The target is a histidine phosphatase family protein from Bacteroidota.

Target sequence: MKLYLIRHGQPEIDLYAGFPGPKLGLVGKQQAKHICSILQSKNIYRLFASDYIRVIETLEPLLFAAPMIQHSSAIALRERENEHESHESLVFRVQSWFTNNIHALTCDNTAIFSHCGPINMILSYLDPERVLIKYPFEDQYKCLTPTGGLWELEFDGNTLTRGELIFDGKVQNFSYLHGNG

Starting minibinder sequence: GSISPERMNDFVQEVDFLLAAGNKKKVARLFKKYGKREGNVEDLAKKMFGKRAPEVLDEVKDELEKLQ

This is the structural model for those sequences.
Amino acid sequence: MKLYLIRHGQPEIDLYAGFPGPKLGLVGKQQAKHICSILQSKNIYRLFASDYIRVIETLEPLLFAAPMIQHSSAIALRERENEHESHESLVFRVQSWFTNNIHALTCDNTAIFSHCGPINMILSYLDPERVLIKYPFEDQYKCLTPTGGLWELEFDGNTLTRGELIFDGKVQNFSYLHGNG
Amino acid sequence: GSISPERMNDFVQEVDFLLAAGNKKKVARLFKKYGKREGNVEDLAKKMFGKRAPEVLDEVKDELEKLQ
């Protein structure tokens, strides 16, 4: 069984926006299409997602291409954007949600579309000693996942066996490099 | 108001993408737009990029001068 964790694509820059925005920018929309192309071959049965528009827009190409996938929104998968929410509250709500919902993943591939913070909390819960998951990315904000980043986590039953960032969010623009060839 | 860490991360990743794509003009426009509200471009760059700020500003210095 495999679990896929996806951080939303790159949003439009709006430094002061609150829920539900900002929406995806052009790069984010390209990342969403690429994520769809990867996940279509992964036998995804169901997905869970934050209800922020940038997250919903990231998963939309996949749902259009595979409308049989069961989609559930989860407030627990929101980023920590409220100054009244402590870091400990983020950890608790994400890890509690994960333990309550992911025990049902023993036979089906699942995708979770979320944000930097919640994905960090899931990765840390599953691999607290950092021995099973390869971490090729970390930015100055301690985010382990770039925008559009896609993790593949592999389980034997309920036991994590390995994890890898299989897409780092970088979209190649071969069009400009090859001219119009 | 204060800028959340995720919004700062979004800004940094957009700038890094644009610089990798060679679009220094768009980077300079982002700095001008938000630099006015945060005080000046140098203060914004320090807030968003920390130790990287001098490097990032140097890459777009010519485009920033054009936008004065």
């Amino acid at each position: 069984m495999k679990l896929y964790l996806i951080r939303h694509g790159q949003p439009e820059i709006d430094l002061y926006a609150g829920f539900p925005g900002p929406k995806l920018g052009l790069v984010g929309k390209q990342q969403a299409k690429h994520i769809c192309s990867i996940l279509q071959s992964k036998n995804i049965y169901r997905l869970f997602a934050s209800d922020y528009i940038r997250v919903i827009e990231t998963l939309e190409p996949l749902l259009f291409a595979a409308p049989m996938i069961q989609h559930s929104s989860a407030i627990a998968l929101r980023e920590r954007e409220n100054e009244h929410e402590s870091h400990e509250s983020l950890v608790f709500r994400v890890q509690s949600w994960f333990t309550n919902n992911i025990h049902a993943l023993t036979c089906d591939n699942t995708a979770i579309f979320s944000h930097c913070g919640p994905i960090n909390m899931i990765l840390s819960y599953l691999d607290p000693e950092r021995v099973l998951i390869k971490y090729p990315f970390e930015d100055q904000y301690k985010c382990l996942t770039p925008t559009g980043g896609l993790w593949e986590l592999e389980f034997d039953g309920n036991t994590l066996t390995r994890g890898e960032l299989i897409f780092d969010g970088k979209v190649q623009n071969f069009s400009y490099l090859h001219g119009n060839g | 108001g204060s800028i959340s860490p995720e919004r700062m991360n979004d800004f940094v990743q957009e700038v890094d993408f644009l610089l990798a794509a060679g679009n220094k003009k768009k980077v300079a426009r982002l700095f001008k737009k938000y630099g006015k509200r945060e005080g000046n471009v140098e203060d914004l760059a320090k807030k968003m990029f920390g130790k990287r700020a001098p490097e990032v500003l140097d890459e777009v210095k010519d485009e920033l001068e054009k936008l004065q």

All structures and binding effects here are computed, not measured, and reflect how a structure prediction model judges the interface.

What does E38G, in the binder's second helix, do? Predicted binding is essentially unchanged. The glutamate hydrogen-bonds to target Y16, whereas glycine makes no lasting contact, which suggests that this bond is dispensable. The starting sequence remains the best design so far.

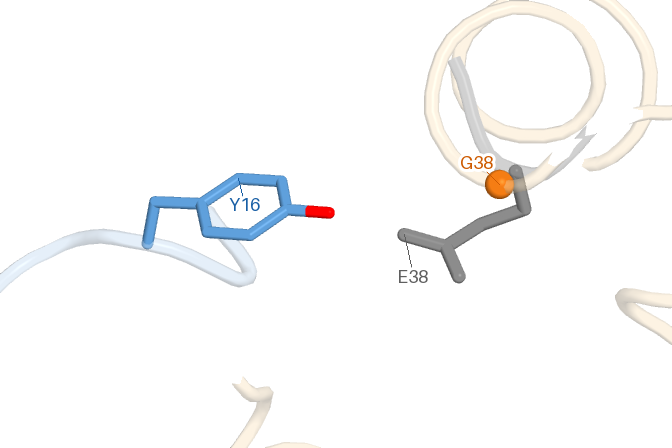
E38G beside target Y16, with the old side chain in gray, the new one in orange and target residues in blue. The close-ups each come from a single predicted structure, whose polar contacts are dashed; some don't hold up in repeat predictions, and the text doesn't count them.

How does a candidate with Q13L and E14L in the first helix, plus E38M, fare? Its predicted binding is reduced, and it is set aside. The original side chains hydrogen-bond to target T147, Q10 and Y16, respectively, and hydrophobic replacements are poorly suited to that role. The model cannot place this candidate reliably, so its new contacts are unknown and no single replacement can be blamed.

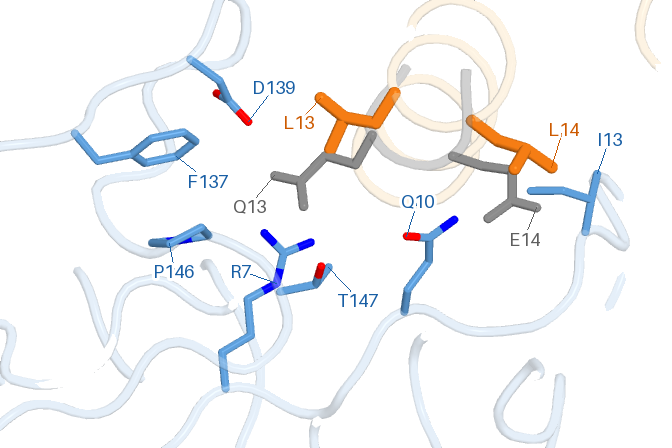
Q13L and E14L, with target residues including Q10, I13, P146 and T147.

What if the first helix takes M8F, N9R and F11W? Predicted binding is greatly reduced, and none is kept. Originally, binder M8 and N9 lie against target Y141, N9 hydrogen-bonds to target R7 and D139, and binder F11 rests on target L15. No dependable arrangement emerges afterward. The larger side chains may crowd the interface, and the new arginine may repel target R7.

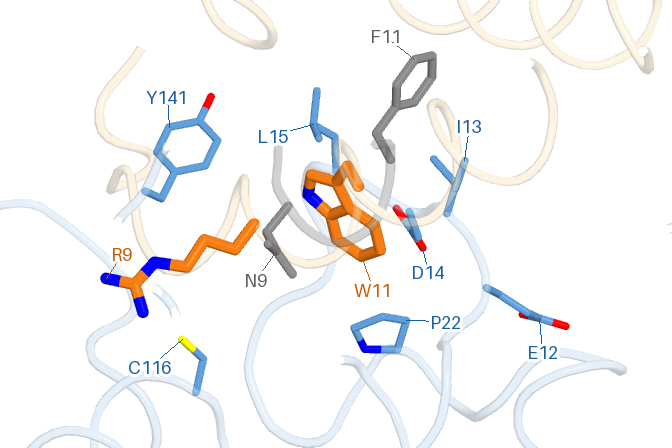
N9R and F11W, with target residues including I13, L15, C116 and Y141.

Does P5M, early in the first helix, make a difference? Predicted binding is improved. Proline only grazes target Y141, while methionine settles against it, probably because a longer, flexible hydrophobic side chain can reach the ring. This candidate becomes the best design so far.

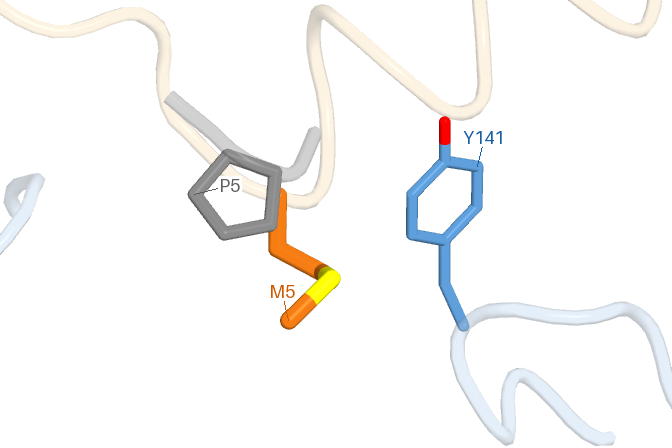
P5M beside target Y141.

What comes of F49Y in the third helix? It leaves predicted binding about the same and is not adopted. Phenylalanine just brushes target Q140, and tyrosine finds no steady partner, consistent with a peripheral position. Elsewhere, the salt bridge from binder D10 to target R7 disappears at no evident cost.

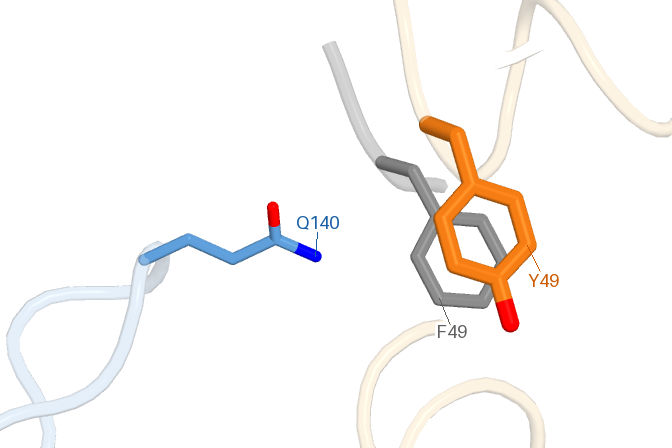
F49Y beside target Q140.

And R52L, in the fourth helix? Here predicted binding is reduced, so arginine stays. It makes only glancing contact with target Q140, and leucine has no persistent contact with the target. So small a difference does not explain the result.

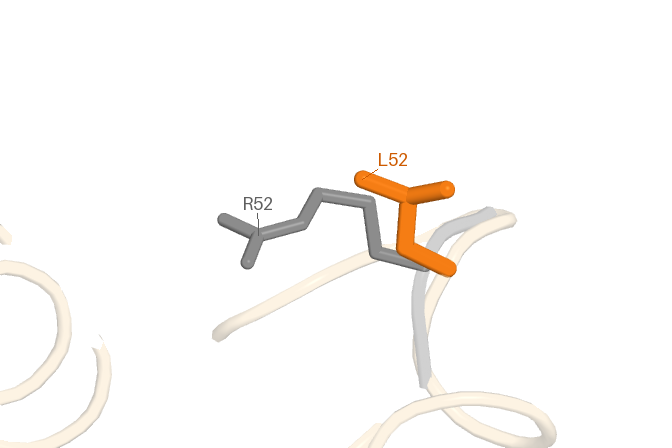
R52L, with the old binder overlaid on the new pose and no target residue close enough to draw.

What happens with I3K in the binder's opening loop? This replacement improves predicted binding and joins P5M in the best design so far. Isoleucine lies against target L15 and Y16; lysine keeps the Y16 contact and adds a hydrogen bond to it, as suits a hydrocarbon stem with a polar tip. Binder V12 loses touch with target Y141, but binder E6 gains a salt bridge to target R7 and a hydrogen bond to the backbone of target C116. Part of the benefit may therefore be indirect.

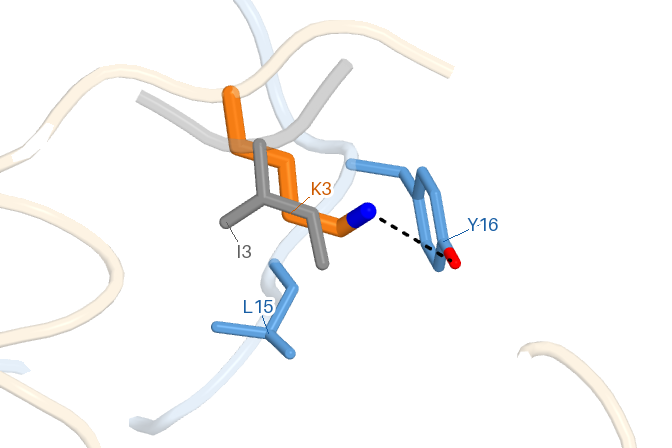
I3K beside target L15 and Y16.

How do G1F at the binder's tip and R7Q and N9D in the first helix work together? Predicted binding is improved, and all three are carried forward. Binder F1 skims target Y16, where glycine had no steady contact. The old arginine hydrogen-bonds to the backbone of target D14 and A17 but sits near the like charge of target R54; neutral glutamine bonds to the backbone of target L15 and A17.

At binder position 9, hydrogen bonds to target R7 and D139 give way to a salt bridge with target R7 and bonds to the backbone of target K142 and C143. Binder M5 and M8 also leave target Y141, with M8 moving onto target K142. A better charge match to the target's arginines is a plausible reason for the gain, though no replacement is tested alone.

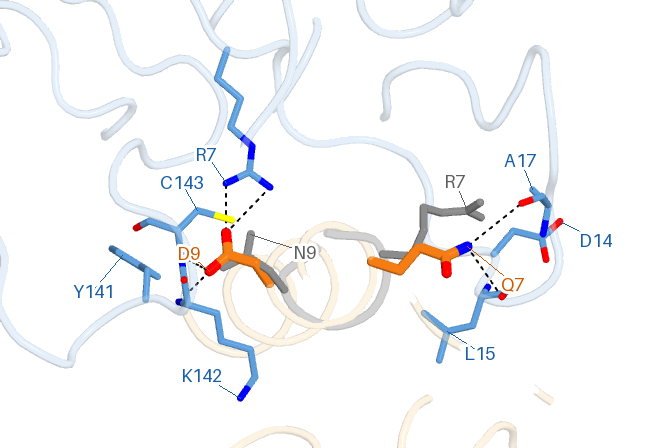
R7Q and N9D, with target residues including R7, L15, A17, K142 and C143.

What about K3I with Y34F in the second helix and E59K in the fourth? The combination reduces predicted binding and is dropped. Binder K3, which now rests on target L15, becomes an isoleucine touching both L15 and Y16. Phenylalanine at position 34 stays against the same target loop but lacks the hydroxyl that bonds to the backbone of target I13 and L15. Position 59 has no steady contact either way, and binder D9 loses its bonds to the target backbone. The missing hydrogen bonds may matter, but the replacements' effects cannot be separated.

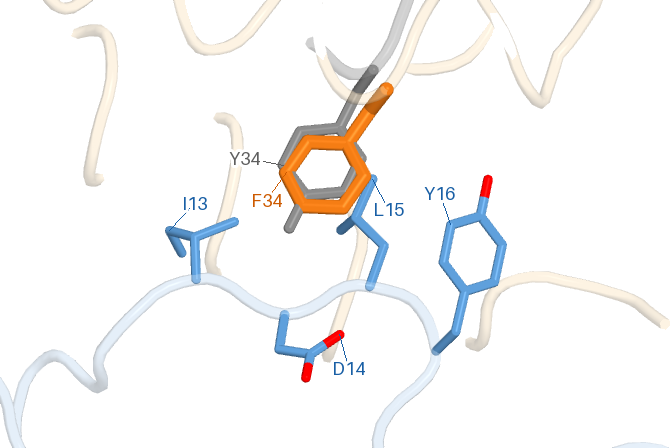
Y34F beside target I13, D14, L15 and Y16.

What does Q7W do in the first helix? Predicted binding is sharply reduced, so glutamine remains. Tryptophan leans on target L15 but gives up the hydrogen bonds to the backbone of target L15 and A17, and neighboring binder E6 loses its salt bridge to target R7. The bulky ring seems a poor substitute for a slender polar side chain that can pair with this backbone.

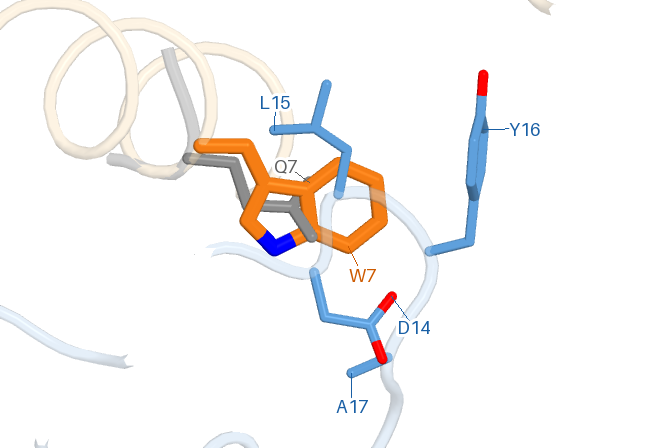
Q7W beside target D14, L15, Y16 and A17.

How does the binder respond to F1Y combined with F17K and A21E, later in the first helix? Predicted binding is greatly reduced, and the candidate is discarded. Beforehand, binder F1 lightly touches target Y16, F17 nestles against target Q10, V27 and Y176, and A21 meets target Y176 and L177. The new complex is too uncertain to read. Placing charges against a largely hydrophobic patch is a likely cause, although F1Y cannot be excluded.

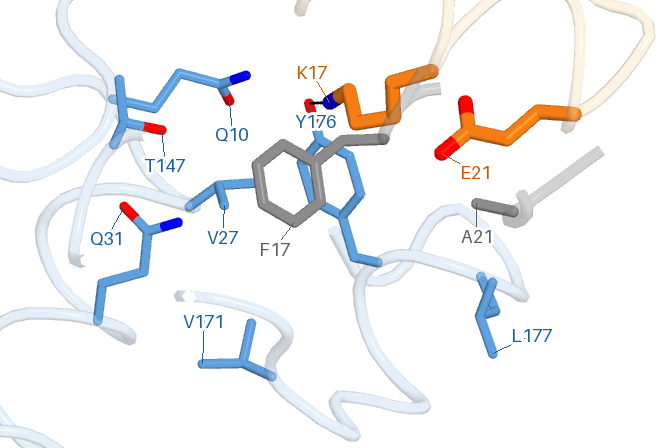
F17K and A21E, with target residues including Q10, V27, Y176 and L177.

What follows from F11I, Q13H and R52Y? This candidate's predicted binding is much reduced, and it goes no further. In the best design so far, binder F11 covers target I13 and L15, Q13 hydrogen-bonds to target T147 while touching Y141 and P146, and R52 hardly reaches target Q140. With no trustworthy placement for the candidate, lost aromatic contact and altered hydrogen-bond geometry are only possible explanations.

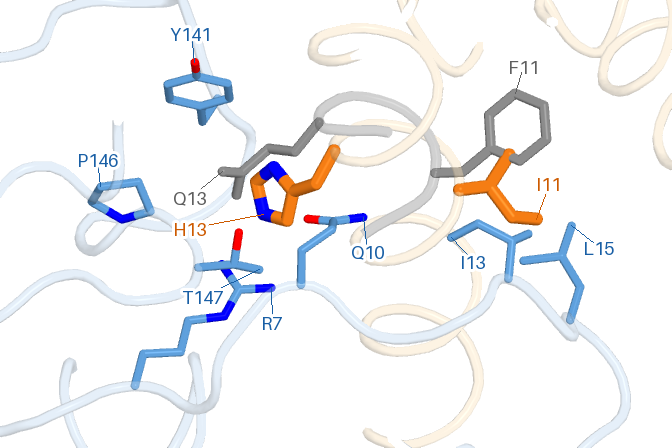
Q13H and F11I overlaid on the earlier design's pose, with target residues including I13, L15, Y141 and T147.

Does N23L, in the loop after the first helix, matter? It strongly reduces predicted binding and is not kept. Asparagine touches target Y176 and hydrogen-bonds to the backbone of target Y176 and G179. Leucine, similar in size but without the amide, holds no steady contact. Binder Q7 and D9 also lose bonds to the backbone of target L15 and K142, respectively, suggesting that N23 helps position the whole helix.

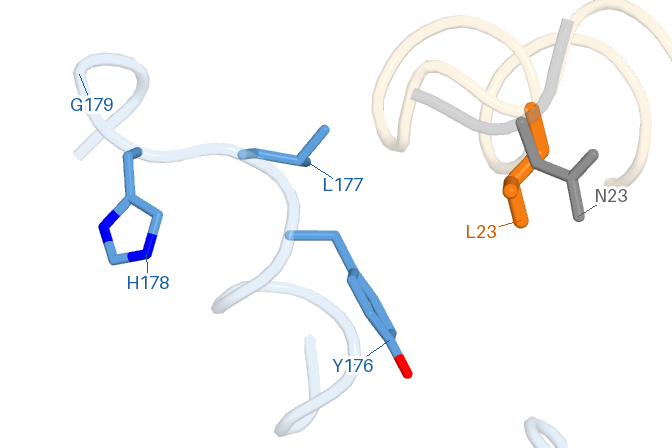
N23L beside target Y176, L177, H178 and G179.

What is the effect of L18W in the first helix? Predicted binding is reduced, and leucine is retained. Leucine sits against target Y176, whereas tryptophan contacts target L177 instead. Binder E14 and N23 lose hydrogen bonds to target Y176, and binder A21 loses contact with it, so the larger ring appears to disturb the fit around that tyrosine.

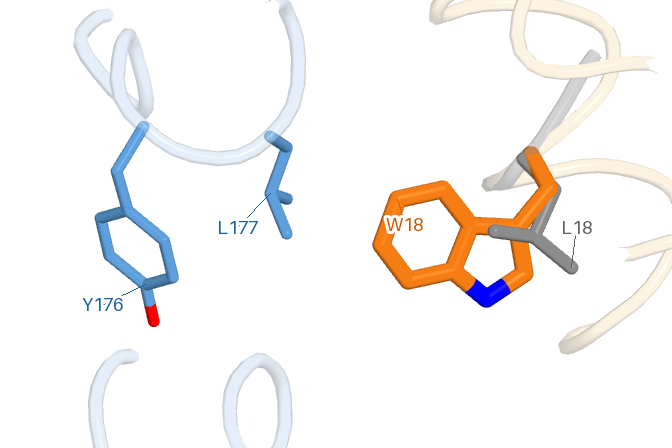
L18W beside target Y176 and L177.

How does D10L, in the same helix, turn out? Predicted binding is greatly reduced, so aspartate stays. It forms a salt bridge with target R7, rests on target P11 and bonds through its own backbone to target Q10. The leucine candidate cannot be placed with confidence. Since the F49Y candidate loses that salt bridge without evident harm, the trouble may lie more broadly in putting a hydrophobic side chain into a polar site.

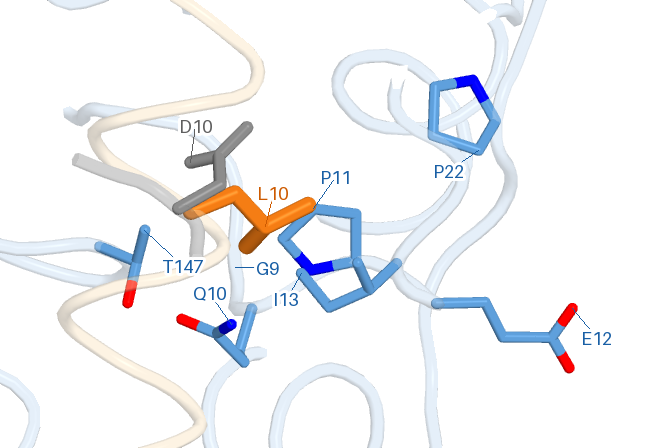
D10L overlaid on the earlier design's pose, with target residues including G9, Q10, P11 and T147.

The best design overall carries G1F, I3K, P5M, R7Q and N9D. Its predicted binding is greatly improved over the start, and its interface is modelled with confidence.

Final sequence: FSKSMEQMDDFVQEVDFLLAAGNKKKVARLFKKYGKREGNVEDLAKKMFGKRAPEVLDEVKDELEKLQ

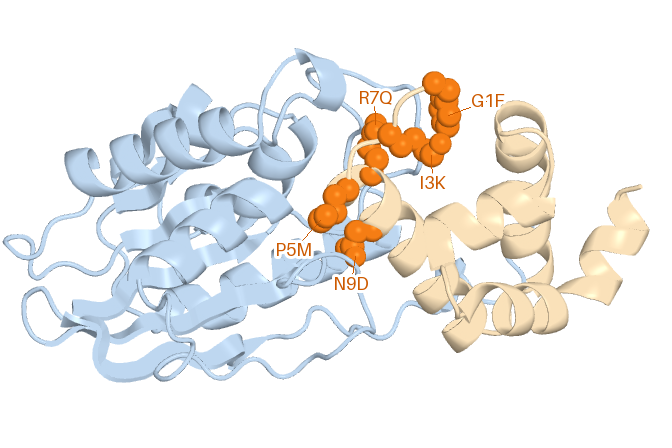
The whole final complex, with the target in pale blue, the binder in pale orange and the side chains that differ from the start as orange spheres.

The predictions favor a binder whose first helix carries most of the interface, with acidic side chains at positions 6, 9 and 10 facing target R7. Binder E6 also reaches target R54, H8 and H115. Hydrogen-bonding side chains are favored around them: Q7 and Y34 for the backbone of the target loop from I13 to A17, Q13 for target T147, E14 for target Q10 and Y176, and N23 for the backbone of target Y176 and G179. Single replacements support the choices at binder positions 7, 10 and 23, while the rest depend on modelled contacts or combined replacements.

Hydrophobic contacts complete the predicted fit. Binder M5 and M8 lie against target K142, F11 against target I13 and L15, and F17, L18 and the small A21 around target Y176. Lysine is favored over isoleucine at binder position 3. Positions 38 and 49 tolerate the single replacements tried, while position 52 prefers arginine to leucine for unclear reasons.

The predictions argue against tryptophan at binder position 7 or 18 and against leucine in place of polar D10 or N23. Less certainly, they discourage positive charge near the target's arginines and charged side chains at binder positions 17 and 21.